Engineer: The target is large ribosomal subunit protein bL21 from Beijerinckia indica subsp. indica: MFAVIKTGGKQYSVAADDIITVMTLQGEPGDAVTFDSVLMLAGEGEPKIGAPFIAGATVSGEIVEQTRGPKVISFKKRRRQNSKRKRGHRQDLTLVKITGINA

The starting nanobody, numbered sequentially along its chain, is: QVQLQESGGGLVQAGGSLRLSCTYSGQSDSEYLMGWFRQAPGKERETVATINWEYGRTQYADAVKGRFTISRDNAKDTVYLEMNSLKPEDTAVYYCASFYEDDDGYGKLNWGQGTQVTVSS

Analyst: Every structure and outcome here is a computed prediction, untested by experiment.

Engineer: Would Y55R with G107V hurt the binder's grip on the target?

Analyst: Yes, it is predicted to weaken binding. Binder Y55 in CDR2 has no steady contact, while G107 in CDR3 grazes target I49 and G50. The mutant has no reliable pose, and neither edit can be blamed alone.

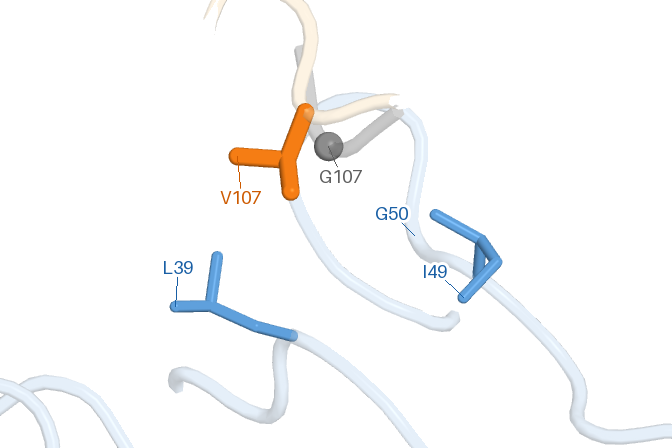
G107V laid onto the earlier pose, with the old residue gray, the new orange, and target L39, I49 and G50 blue. Dashes in these pictures mark polar contacts in a single prediction; some don't hold up in repeat predictions, and the text doesn't count them.

Engineer: Claim: T50R with G105M makes a better binder than the current lead. Agree or disagree?

Analyst: Disagree; modelled binding is worse. Binder T50 rests against target F2, and G105 brushes target P52. A long, charged arginine may suit that aromatic ring poorly, but the mutant's placement is uncertain.

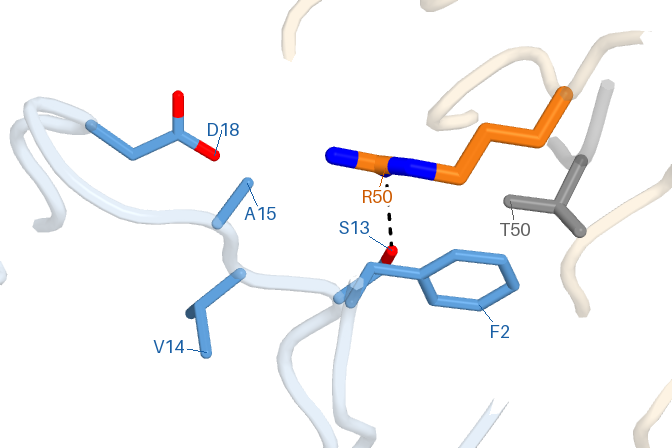
T50R near target F2, S13 and D18.

Engineer: Can I order R57L, G105I, Y106F and L109I together without worrying about losing binding?

Analyst: No, predicted binding drops sharply. Leucine cannot keep binder R57's salt bridge to target D18. The edits may also disturb Y106 on target A51 and P52, or L109 on target P47 and I49. No dependable pose separates these possibilities.

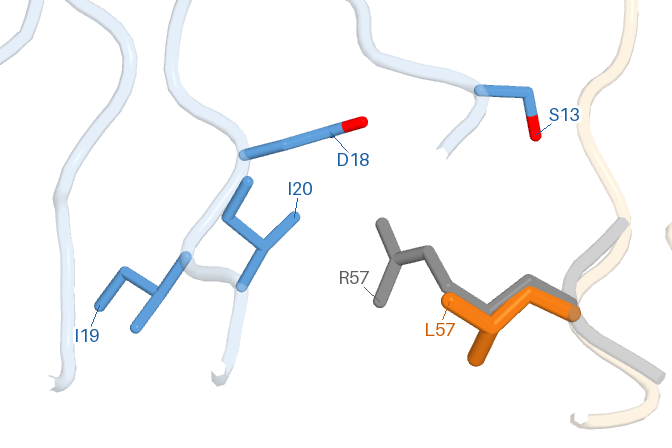
R57L laid onto the earlier pose, near target S13, D18 and I19.

Engineer: Would the binder bind better or worse after F99G?

Analyst: Worse, by prediction. Binder F99 in CDR3 lies against target M40 and I49. The new pose is unresolved, but removing the ring probably leaves that hydrophobic patch uncovered and may loosen the loop.

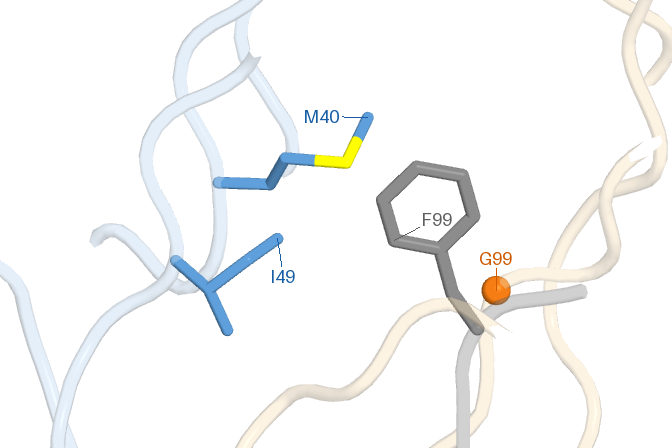
F99G beside target M40 and I49.

Engineer: Rate D103Y as a modification to binding.

Analyst: Neutral, the predictions suggest. Neither residue at this CDR3 position steadily touches the target. Binder R57 gains a hydrogen bond to the backbone of target I19, without evident benefit, and the edit is dropped.

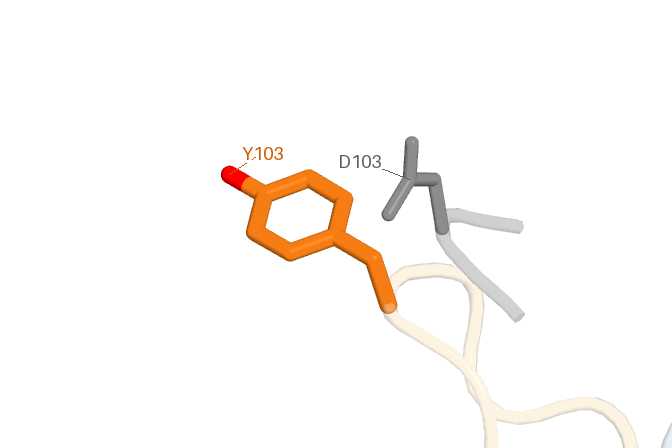
D103Y, with no target residue close enough to draw.

Engineer: I'm deciding whether to order R57Y with G105T. Does it bind better or worse than the current lead?

Analyst: Worse; expected binding drops. Tyrosine lacks the charge that pairs binder R57 with target D18, which may matter. However, G105T also removes a flexible glycine near target P52, and the new contacts are uncertain.

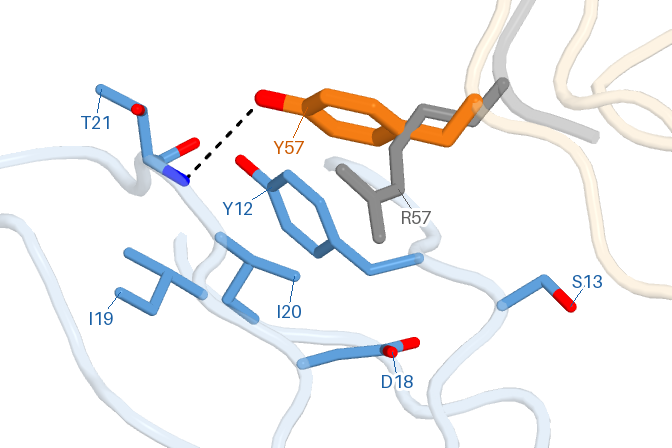
R57Y near target S13, D18 and I19.

Engineer: Would E54D hurt the binder's grip?

Analyst: No, binding is predicted to hold steady. Binder E54's salt bridge to target K10 gives way to D54 contacting target Y12. Binder L33 and N52 pick up contacts with target S13, perhaps compensating. The starting design remains the current lead.

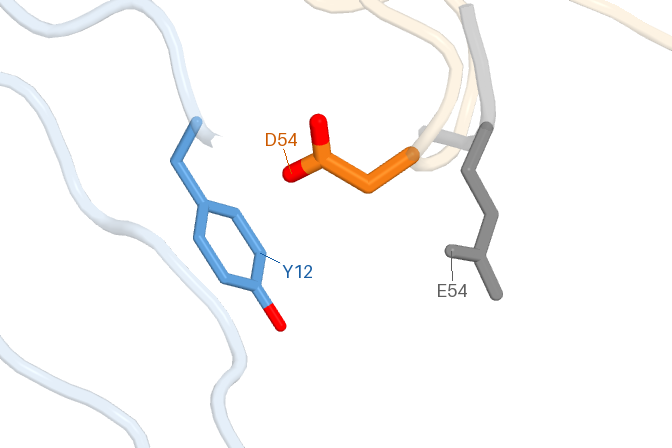
E54D beside target Y12, with the old binder laid onto the new pose.

Engineer: Claim: K108I is a better binder than the current lead. Agree or disagree?

Analyst: Disagree; computed binding is far worse. Binder K108 only skims target I49, and the mutant cannot be placed with confidence. So light a contact doesn't explain so large a loss.

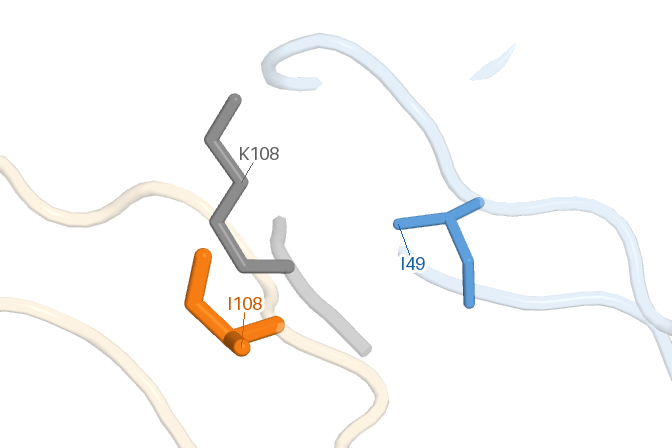
K108I beside target I49.

Engineer: Can I order Y32F with T50S without risking binding?

Analyst: Yes, binding is expected to improve, and this becomes the current lead. Binder Y32 in CDR1 touches target Q11, whereas F32 has no steady partner. S50 keeps threonine's contact with target F2, and binder L33 gains one with target S13. The smaller side chains may let the surfaces settle together, though neither edit is isolated.

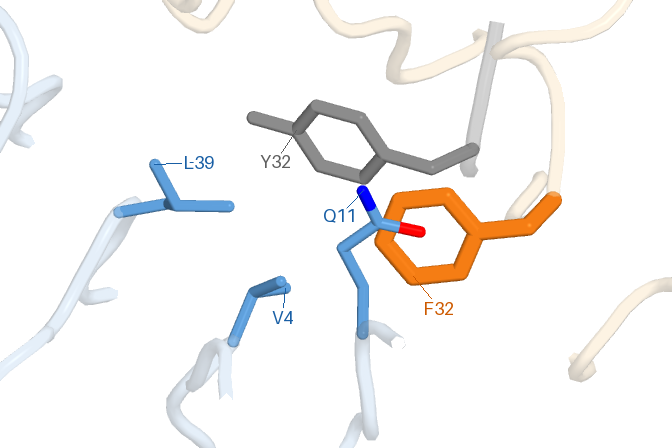
Y32F near target V4, Q11 and L39.

Engineer: Would it bind better or worse after F32Y, R57V, G107R and L109V?

Analyst: Far worse in the predictions, with no trustworthy pose. Valine cannot reproduce binder R57's side-chain hydrogen bond, now to the backbone of target S13. Shortening L109 may uncover target M40, P47 and I49, and R107 may crowd that patch. Restoring Y32 further clouds the cause.

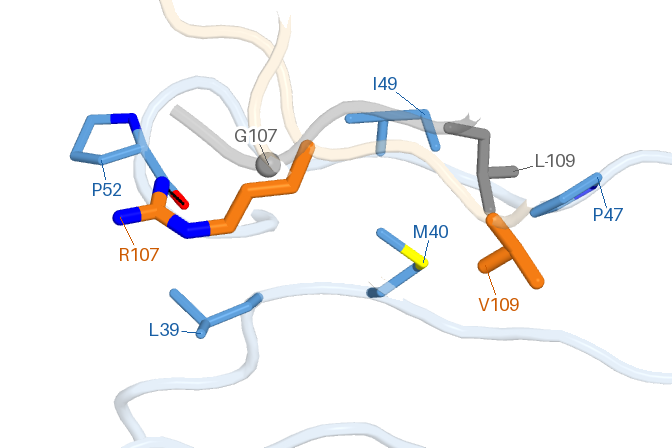
G107R and L109V near target M40, P47 and I49.

Engineer: Rate D103Y on the current lead.

Analyst: Most likely neutral for modelled binding. Neither aspartate nor tyrosine holds a target contact, so D103 stays.

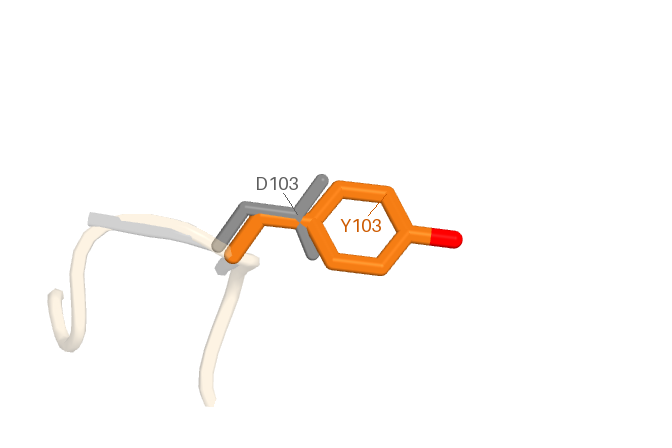
D103Y, with no target residue in drawing range.

Engineer: I'm considering W53F, E101V, D104Y and L109M together. Better or worse than the current lead?

Analyst: Better; predicted binding improves, and all four carry forward. Binder E101 has a salt bridge to target K6 and a hydrogen bond to target Q11, while V101 simply rests on Q11. M109 keeps leucine's contacts with target M40 and I49 but loses P47. Positions 53 and 104 have no steady partners before or after. These contacts don't explain the gain.

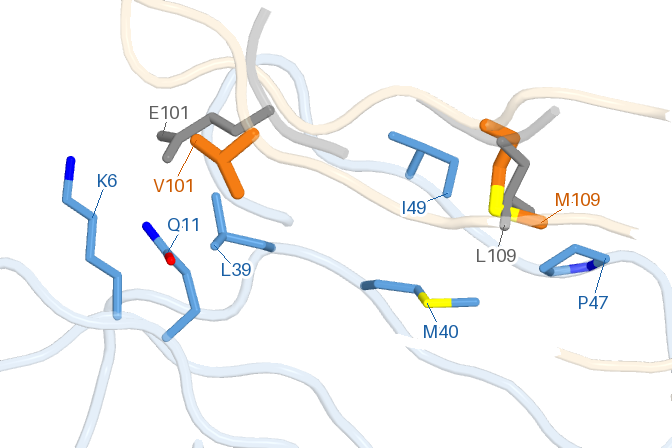
L109M and E101V near target K6, Q11, M40 and I49.

Engineer: Would Y55R alone hurt the grip?

Analyst: No, computed binding holds steady. Binder Y55 now leans on target Y12. Arginine loses that contact, while binder Q59 gains a hydrogen bond to target D18, possibly offsetting it. The edit is not kept.

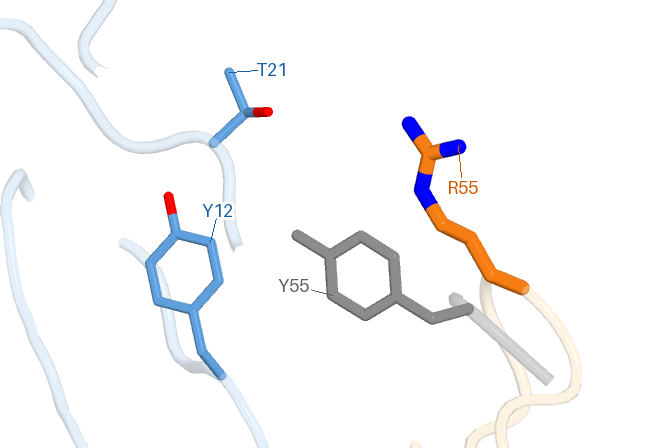
Y55R near target Y12 and T21.

Engineer: Claim: Q59M with M109F beats the current lead. Agree or disagree?

Analyst: Disagree; it's predicted to be about equal. Binder M59 keeps target F2 and adds A15, while F109 keeps target M40 and I49 and adds P47. But binder F99 loses target I49, so packing may merely be redistributed. The current lead stands.

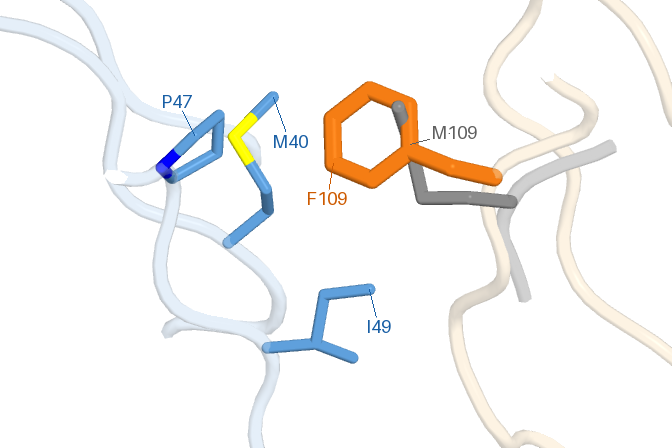
M109F beside target M40, P47 and I49.

Engineer: Can I order E31S with L33P without losing binding?

Analyst: No, binding is expected to drop. Binder position 31 has no steady contact either way, and P33 touches target F2 as leucine does. Yet the pose shifts and binder Q59 loses F2. Proline's constrained backbone may reshape CDR1, although serine could contribute.

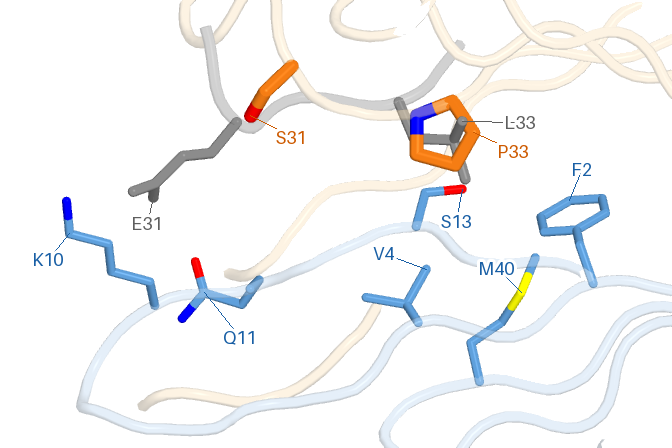
L33P and E31S near target F2, V4, Q11 and S13.

Engineer: Would it bind better or worse after N52D, Y55F, F99N and G105D?

Analyst: Far worse, as modelled, and the pose is unclear. Binder F99 covers target V4, L39, M40 and I49, a nonpolar surface that asparagine probably suits poorly. The aspartates also add charge near target S13, L39 and P52, and Y55F alters the ring against target Y12, so blame may be shared.

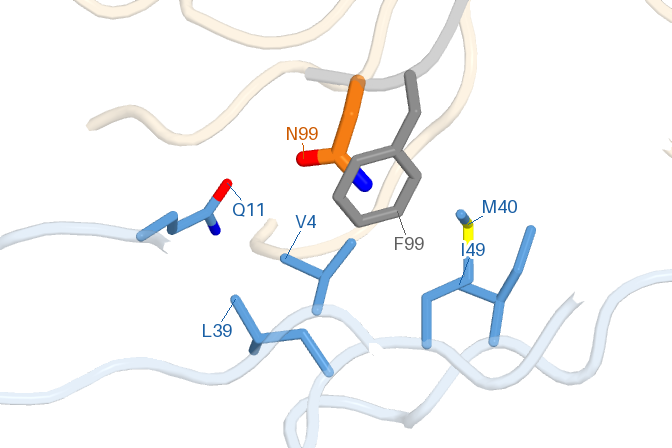
F99N near target V4, L39, M40 and I49.

Engineer: Rate E31I as a modification to binding.

Analyst: Strongly beneficial, by prediction, and it becomes the current lead. Neither residue steadily contacts the target. Elsewhere, binder T47 gains packing against target G43, and Q59 touches target A15 and hydrogen bonds to target D18. The effect seems indirect, perhaps through the shape of CDR1.

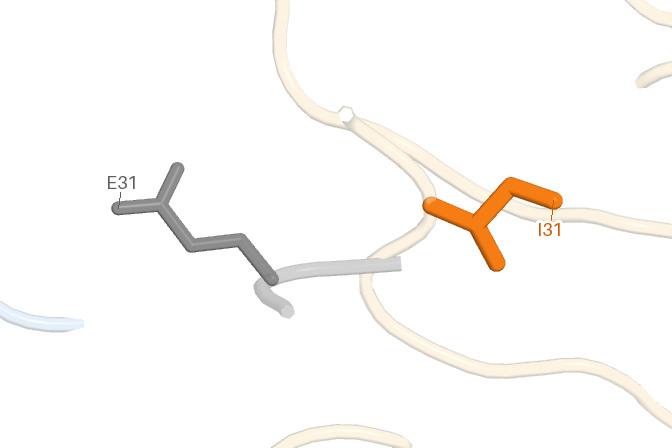
E31I, with the old binder laid onto the new pose and no target residue near enough to draw.

Engineer: I'm deciding whether to order D103Y with G107V. Better or worse than the current lead?

Analyst: Much worse; predicted binding falls steeply. Binder V107 presses on target L39 and I49, where glycine only grazes I49. Despite some other new contacts, binder F32 loses target Y12 and S13, and Q59 loses target A15. D103Y makes no steady contact and is neutral alone on earlier designs, so crowding by valine is the likelier cause.

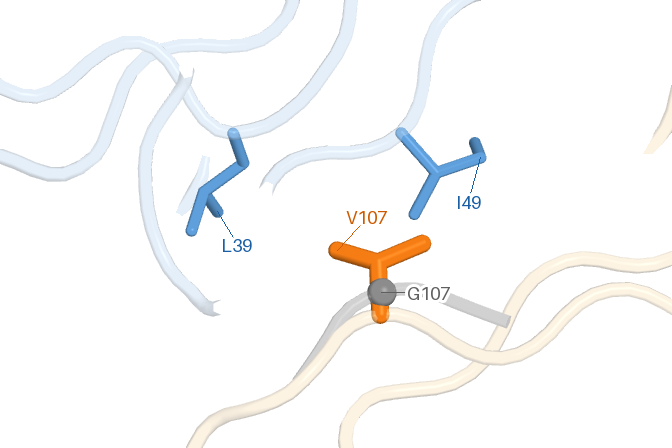
G107V beside target L39 and I49.

Engineer: Would S28T with D103Y hurt the grip?

Analyst: No, modelled binding holds steady. Neither binder position engages the target steadily before or after, and neither edit is kept.

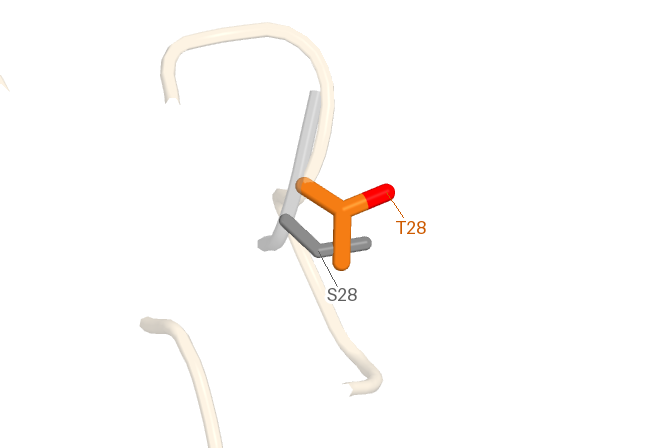
S28T, with no target residue close enough to draw.

Engineer: Which design is best overall?

Analyst: The one carrying E31I, Y32F, T50S, W53F, E101V, D104Y and L109M. It has a confidently modelled interface and is predicted to bind far better than the start: QVQLQESGGGLVQAGGSLRLSCTYSGQSDSIFLMGWFRQAPGKERETVASINFEYGRTQYADAVKGRFTISRDNAKDTVYLEMNSLKPEDTAVYYCASFYVDDYGYGKMNWGQGTQVTVSS

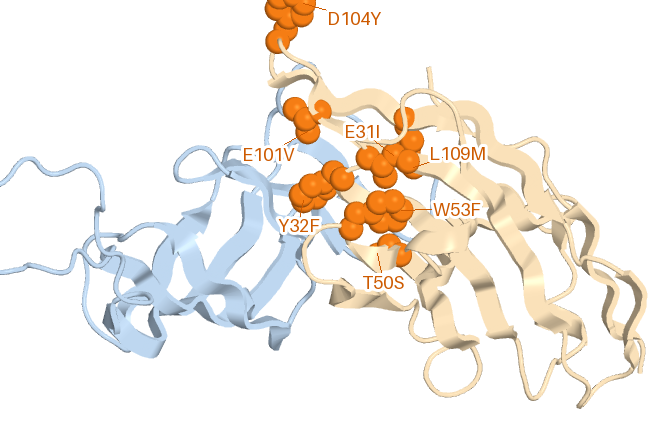
The final complex, with the target pale blue, the binder pale orange and side chains that differ from the start as orange spheres.

Engineer: What does this target want from a binder?

Analyst: The predictions favor large hydrophobic side chains in CDR3. Binder F99 covers target V4, M40 and I49, M109 covers target M40, P47 and I49, and Y106 lies on target A51 and P52. The framework matters too: F37 and W111 meet target P47, R45 forms a salt bridge and backbone hydrogen bond with target E46, and T47 bonds to the backbone of target G43.

Binder L33, T47, a small S50 and Q59 surround target F2. F32 now spans target V4 and Q11 through S13, with V101 also on Q11. Binder N52, R57 and Q59 supply hydrogen bonds to target S13, the I19 backbone and D18, respectively. Isoleucine at binder position 31 is the clearest single gain, despite lacking a steady contact.

The predictions argue against small or polar replacements for binder F99, and against K108I. Every mutant replacing binder R57, G105 or G107 also fares worse, as do those with T50R or L33P, though always alongside other edits. Extra contacts at one position are no sure gain when others are lost.